# Side-chain changes in a minibinder against a RES domain-containing protein

The target is a RES domain-containing protein from Bacteroidota.

Target sequence: MKVYRISKTEYAKDLGGTGAKLYGGRWNHIDTPCIYTSESRALAVLEYSVNINIEYIPKDLSLCVFEIDDKYLHEITPNEIPTNWNATPSPYSTKTMGTELFKNNIGIIKAPSIVIPEEYNFILNPSLIEKAFQLIEIKNFNYDLRIKNF

Starting binder: YSEEELQRAYYALKKLPQLVGFNLSDMVDEIEELAEEIIEALEEMLEEAGLDVEEEIKELRKEAKDLIEDPSDENAFKFLHNGFKILERVQERQ

Folding the sequences together gives this model.
């Protein structure tokens, strides 16, 4: 199946998960590399949009398309998800859960989106690149400023 | 720490990465203001978490100075990486 990420064009080919390593994310501690993707192009745009101020939207954005193999997927279920998983800023509990899954060689985490809870983000483990997932396309992406102009 | 303090620190830290990739040398006053806001917010959280504020923040202050004197993407990344690490450490203590 295909999953999607919006990124600055200069970072679009980074398959080492450097951004998440540098800053952390909801499902990873700082220093744990991973790649955040979404189940649809629309969700990827929404996820990007909630994290960026309209004043600082880059001119050079790319839509990155990954092919993933469901064999390497771990779904975070309602039974195992931390109660505070949807807190902002991201809670320590979800960072620990995701980091431990990656340490146990899980290639892909399927997790609910905080933006659209019925939809999913897919967090990719760089250590299983070419085995669990591949970057298959990078396209220029024109951000419509009306998304943030409210 | 309180929810308000956590939100203040998080949103201050979140603003600076958005400037990376623009001409940082044209934005030195904005960078200095953001760096000071980040340091102040993290100092408050460190104090309330019972951590040694001076020991925990000393490297972050050095990195802020380096960023203001030489506004490069590399110096911004160093400051931000340490800032987010401190935030995670404070969150762990709760």
């Amino acid at each position: 199946m295909k999953v999607y990420r919006i990124s600055k064009t200069e970072y679009a080919k980074d398959l080492g998960g450097t951004g998440a390593k540098l800053y952390g994310g909801r499902w990873n501690h700082i220093d744990t590399p991973c790649i955040y993707t979404s189940e649809s192009r629309a969700l990827a745009v929404l996820e990007y949009s909630v994290n960026i101020n309209i004043e600082y939207i880059p001119k050079d954005l790319s839509l990155c398309v990954f092919e993933i193999d469901d064999k390497y997927l771990h779904e975070i279920t309602p039974n195992e998800i931390p109660t505070n998983w949807n807190a902002t800023p991201s809670p320590y509990s979800t960072k620990t859960m995701g980091t431990e899954l990656f340490k146990n060689n899980i290639g892909i985490i399927k997790a609910p989106s905080i933006v659209i809870p019925e939809e999913y983000n897919f967090i990719l483990n760089p250590s299983l690149i070419e085995k669990a997932f591949q970057l298959i396309e990078i396209k220029n992406f024109n951000y419509d400023l009306r998304i943030k102009n409210f | 720490y309180s929810e308000e303090e956590l939100q203040r620190a998080y949103y201050a830290l979140k603003k600076l990465p958005q400037l990376v990739g623009f001409n940082l040398s044209d934005m030195v006053d904005e960078i200095e203001e953001l760096a000071e806001e980040i340091i102040e917010a993290l100092e408050e959280m460190l104090e309330e978490a019972g951590l040694d504020v001076e020991e925990e923040i000393k490297e972050l202050r050095k990195e802020a100075k380096d960023l203001i004197e030489d506004p490069s993407d590399e110096n911004a990344f160093k400051f931000l990486h340490n800032g987010f690490k401190i935030l995670e450490r404070v969150q762990e203590r709760q």

All structures and binding outcomes here are computed predictions, with no experimental measurements behind them.

## 1. Variant L19M, V20I

In the L19M, V20I variant, the predicted interaction with the target is strengthened, and it replaces the starting design as the incumbent. Binder Met19 lies against target Tyr56 as leucine did, and Ile20 keeps a backbone hydrogen bond to target Lys8. These unchanged contacts do not explain the gain.

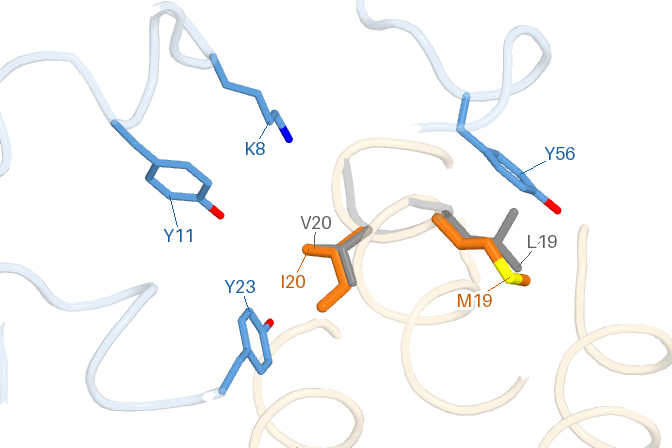
V20I and L19M near target Lys8 and Tyr56, with old side chains gray, new ones orange and target residues blue. Dashes in these pictures mark polar contacts in a single prediction; the description keeps to bonds found in a majority of the models.

## 2. Variant L6V, H81F

With L6V and H81F, the binder is predicted to bind far more weakly than the incumbent, and both changes are dropped. Binder Val6 still touches target Pro89. Phe81 rests on target Leu22, Ile30 and Asp31, but cannot make histidine's hydrogen bonds to Asp31 and the Leu22 backbone. Leaving these polar groups unpartnered is a plausible cause, although L6V may contribute.

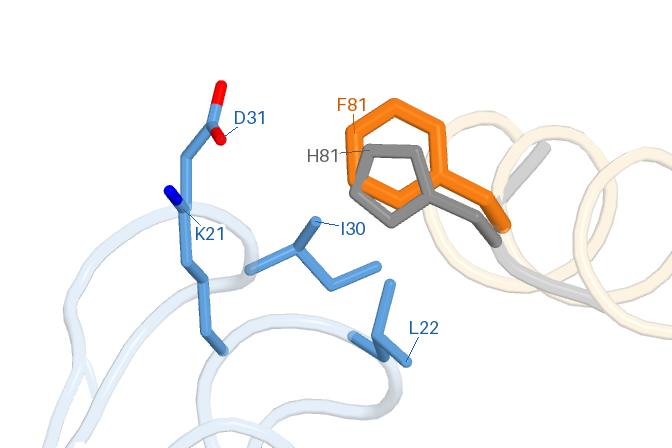
H81F beside target Leu22, Ile30 and Asp31.

## 3. Variant Y11F, K85R, E88D

The predicted affinity conferred by Y11F, K85R and E88D trails that of the incumbent, which stays. Binder Glu88 hydrogen-bonds to target His29 and the Ile30 backbone and forms a salt bridge with target Lys95. Aspartate, one methylene shorter, keeps only the His29 bond, suggesting that reach matters. Binder Arg85 and Phe84 also lose packing against target Ile30, while position 11 remains peripheral.

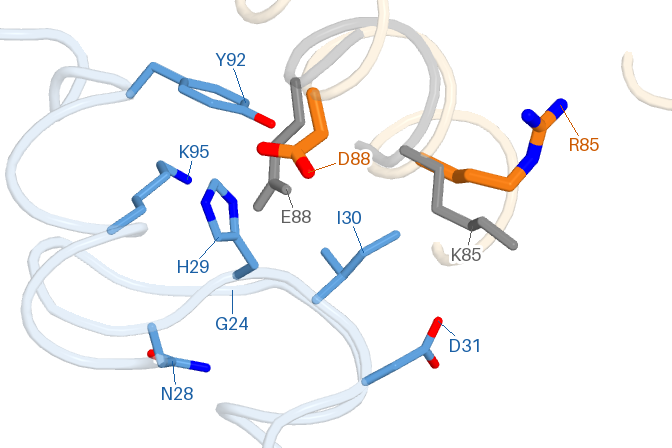
E88D and K85R near target His29, Ile30 and Lys95.

## 4. Variant E32K, A49L, F77H

In the E32K, A49L, F77H variant, the binder's modelled hold on the target is stronger, and all three changes are carried forward. Binder His77 retains phenylalanine's contact with target Leu22, and its polar ring adds a hydrogen bond to target Tyr23. That bond may explain the gain, although positions 32 and 49, which lack stable target contacts, could act indirectly.

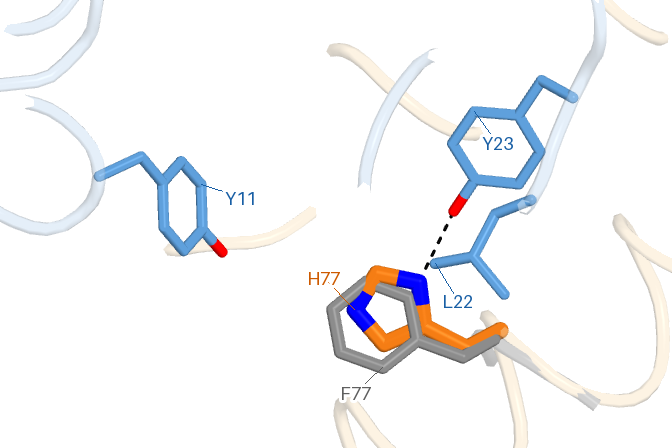
F77H beside target Leu22 and Tyr23.

## 5. Variant F22I, E92M

F22I with E92M is expected to weaken the complex, so the incumbent stands. Binder Ile22 still meets target Tyr56, but without an aromatic ring. Met92 stays against target Tyr92 while losing glutamate's hydrogen bond to it. Either difference could account for the decline.

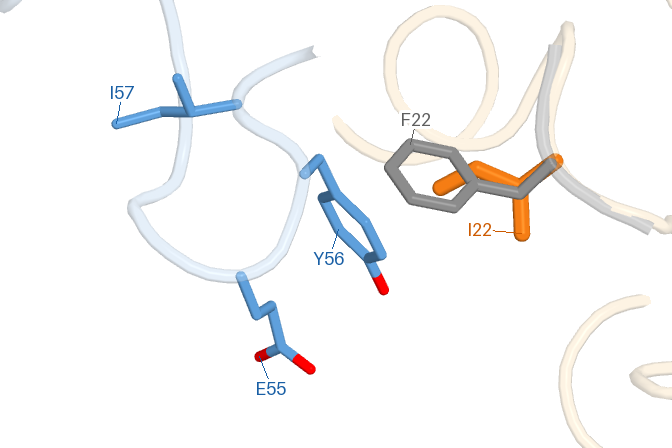
F22I near target Glu55, Tyr56 and Ile57.

## 6. Variant K14E, M19A

In the K14E, M19A variant, the predicted interaction is greatly weakened, and neither change is kept. Binder Lys14 hydrogen-bonds to target Asn51 and the Val50 backbone, whereas Glu14 only grazes Asn51. A carboxylate cannot replace lysine as a hydrogen-bond donor, and Ala19 offers target Tyr56 less surface, so both changes may matter. Farther away, binder Glu88 loses packing against target Lys95, and Glu92 its bond to target Tyr92.

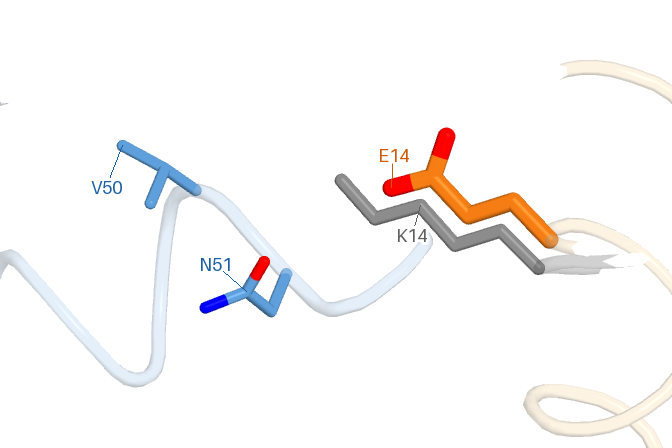
K14E beside target Val50 and Asn51.

## 7. Variant Y10F, P17Y

With Y10F and P17Y, the binder is predicted to bind about as strongly as the incumbent, which is retained. Binder Phe10 keeps target Pro89 but gives up Thr88, and Tyr17 loses proline's contact with target Tyr23. Among other shifts, binder His81 loses its hydrogen bond to target Asp31, while Gln18 gains one to the backbone of target Asn51, perhaps compensating.

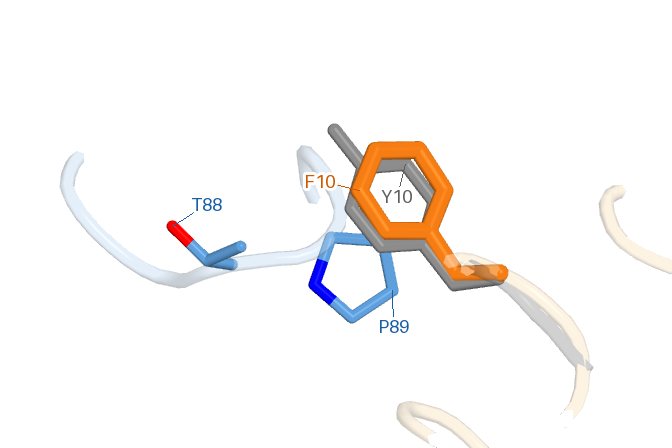
Y10F beside target Thr88 and Pro89.

## 8. Variant F84Y, K85E

The computed affinity conferred by F84Y and K85E roughly equals that of the incumbent, and the changes are not adopted. Binder Tyr84 stays on target Tyr23 but leaves Ile30. Glu85 touches Ile30 as lysine did, while bringing a like charge near target Asp31. Both positions appear fairly tolerant.

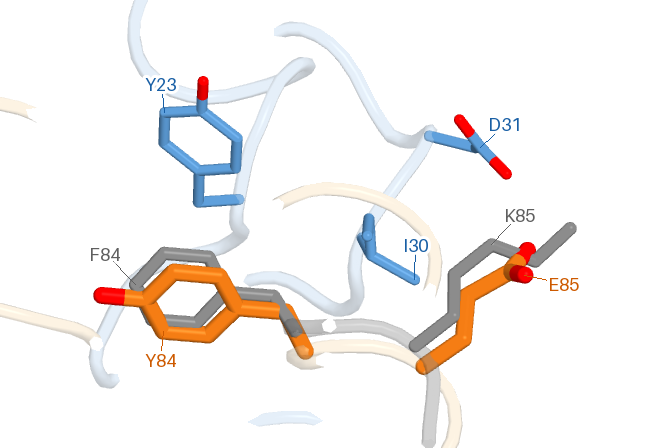
K85E and F84Y near target Tyr23, Ile30 and Asp31.

## 9. Variant Y10A, R93K

In the Y10A, R93K variant, the binder's predicted hold is stronger, making this the incumbent. Binder Ala10 still reaches target Pro89 but loses tyrosine's contact with Thr88, and binder Phe84 comes off target Ile30. Position 93 has no lasting target contact with either side chain. The contacts leave the improvement unexplained.

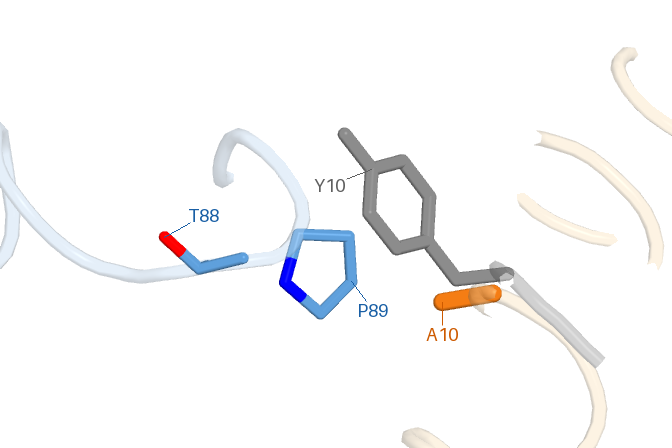
Y10A beside target Thr88 and Pro89.

## 10. Variant M19W, F22M, E88V

M19W, F22M and E88V are expected to weaken the complex severely and are discarded. The variant cannot be placed reliably on the target, so its contacts are unknown. Valine cannot reproduce the polar bonds from binder Glu88 to target His29, Ile30 and Lys95, and the other changes alter side chains that lay against target Tyr56. Both patches may be disrupted.

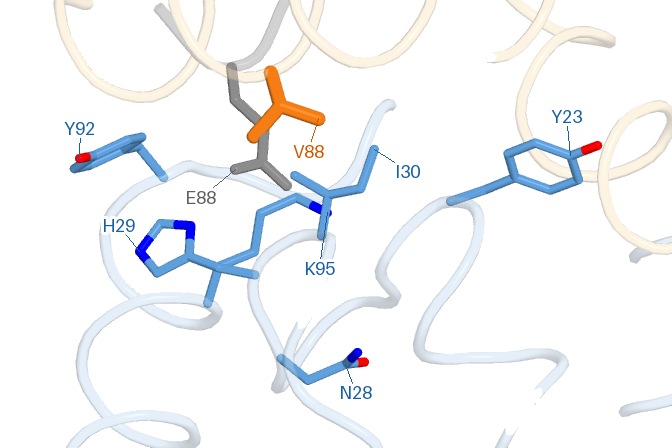
E88V near target His29, Ile30 and Lys95, with the variant laid onto the incumbent's pose.

## 11. Variant M19L, K32E, H77F

In the M19L, K32E, H77F variant, the modelled interaction is sharply weakened, and the incumbent remains. Each change restores a starting residue. Binder Leu19 and Phe77 still contact target Tyr56 and Leu22, respectively, but the hydrogen bond to target Tyr23 disappears. Together with variant 4, this supports a role for binder His77, though position 32 changes in both.

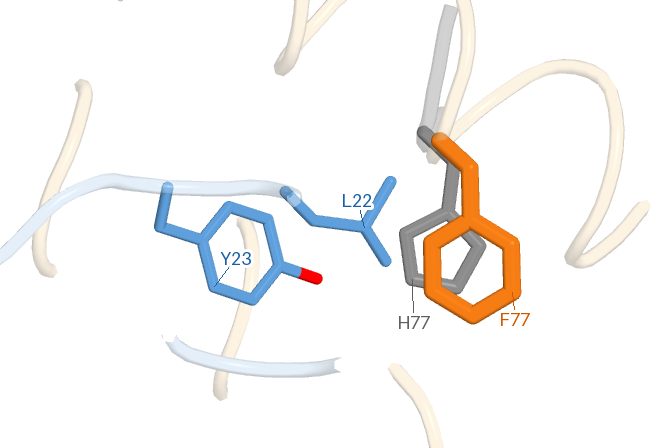
H77F beside target Leu22 and Tyr23.

## 12. Variant A10Y, P17A

With A10Y and P17A, predicted binding is about as strong as the incumbent's, and neither change is carried forward. Binder Tyr10 and Ala17 maintain the contacts with target Pro89 and Tyr23, respectively. Binder Lys14 loses its bond to the backbone of target Val50, while Gln18 gains one to that of target Asn51. Position 10 seems to accept both small and large side chains.

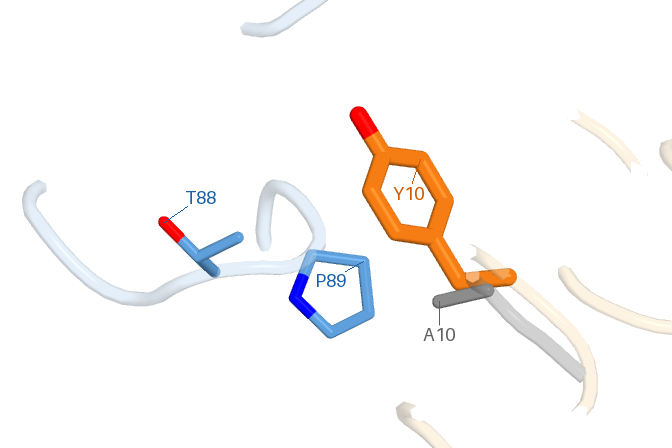
A10Y beside target Thr88 and Pro89.

## 13. Variant H81Y, K85F

The predicted affinity conferred by H81Y and K85F approximately matches that of the incumbent, which stays. Binder Tyr81 leaves target Leu22 but preserves the hydrogen bond to Asp31, and Phe85 takes over lysine's packing against target Ile30. The contrast with H81F suggests that position 81 benefits from a ring able to donate a hydrogen bond.

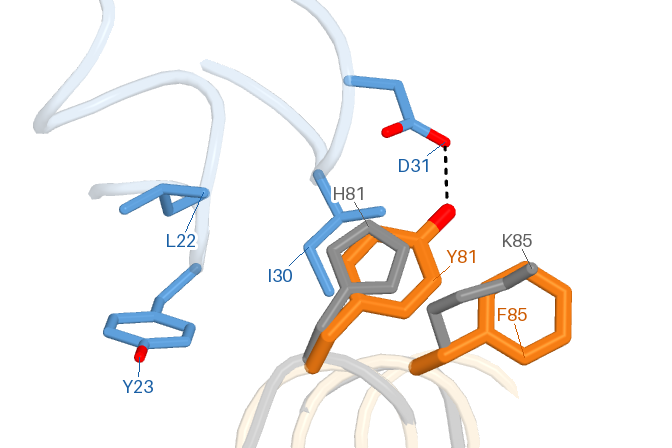
H81Y and K85F near target Leu22, Ile30 and Asp31.

## 14. Variant A10Y, K15D

In the A10Y, K15D variant, the binder's computed hold is weaker, and the pair is rejected. Binder Tyr10 still meets target Pro89, and Asp15 touches target Tyr56 as lysine did. Since A10Y is tolerated in variant 12, K15D is the likelier cause, possibly because it adds negative charge in the vicinity of target Glu55.

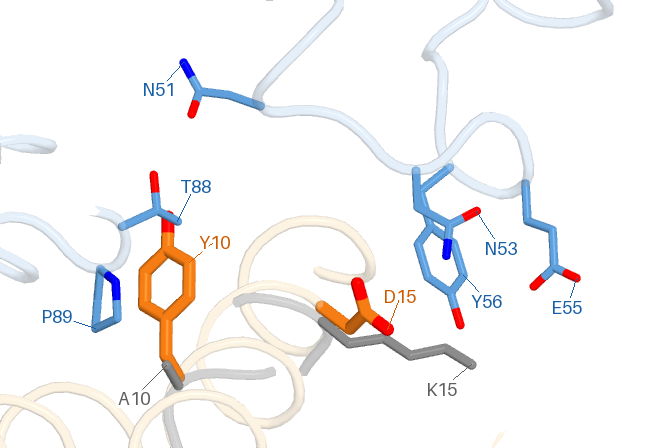
A10Y and K15D with target Glu55, Tyr56, Thr88 and Pro89.

## 15. Variant G21Q, E92G

G21Q with E92G is expected to weaken the complex greatly, leaving the incumbent in place. Binder Gln21 makes fuller contact with target Lys8, but Gly92 loses the hydrogen bond and nearly all packing with target Tyr92. Backbone effects may add to this, since glycine destabilizes helices, as at position 92, yet often suits loops, as at position 21.

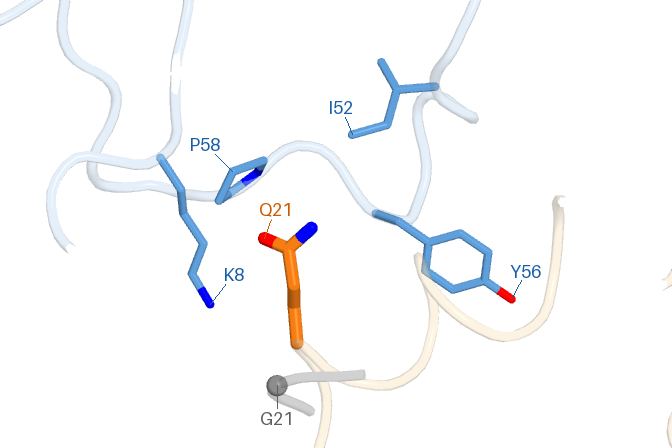
G21Q near target Lys8, Ile52 and Tyr56.

## 16. Variant K15D, E48A

In the K15D, E48A variant, the predicted interaction is much weakened, and both changes are dropped. Binder Asp15 leaves target Tyr56 and only brushes Asn51. Nearby, binder Lys14 loses its bond to target Val50 and its packing against Asn51, and Gln18 comes off target Tyr56. This again implicates K15D, although E48A, which has no stable target contact, may contribute to the larger decline.

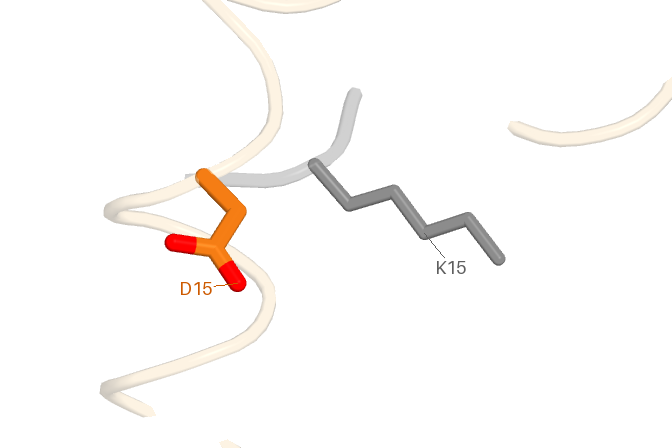
K15D with the incumbent laid onto the variant's pose, where no target residue is close enough to be drawn.

## Final design and target preferences

The best design is variant 9, which carries Y10A, L19M, V20I, E32K, A49L, F77H and R93K. It is predicted to bind far better than the starting design, and its interface is modelled with confidence.

Final binder: YSEEELQRAAYALKKLPQMIGFNLSDMVDEIKELAEEIIEALEEMLEELGLDVEEEIKELRKEAKDLIEDPSDENAHKFLHNGFKILERVQEKQ

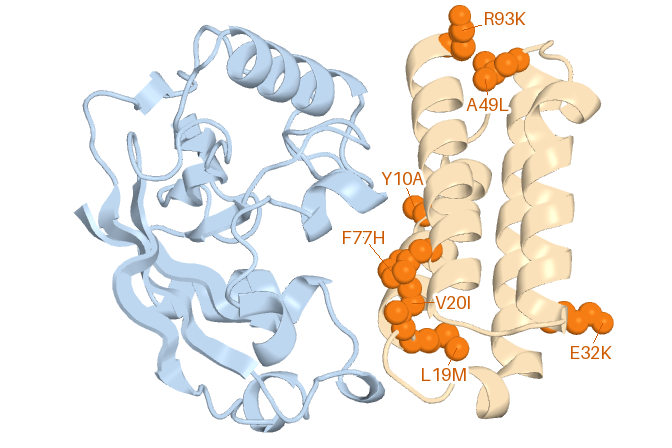
The final complex, with the target pale blue, the binder pale orange and side chains that differ from the start as orange spheres.

The predictions favor an interface carried mainly by the binder's first and fourth helices, although each preference is inferred from changes made in combination. On the fourth helix, they favor side chains that both pack and hydrogen-bond: histidine at 77 for target Leu22 and Tyr23, and histidine or tyrosine at 81 for target Ile30 and Asp31. Glutamate is preferred at 88 to reach target His29, Ile30 and Lys95, and at 92 to engage target Tyr92.

On the first helix and the following loop, they favor a donor such as Lys14 facing target Val50 and Asn51, with binder Lys15, Gln18, Met19 and Phe22 gathered around target Tyr56. Binder positions 10, 17, 84 and 85 appear more permissive. The predictions argue against acidic residues at 14 or 15, phenylalanine at 77 or 81, a shorter or nonpolar side chain at 88, and loss of the hydrogen-bonding side chain at 92.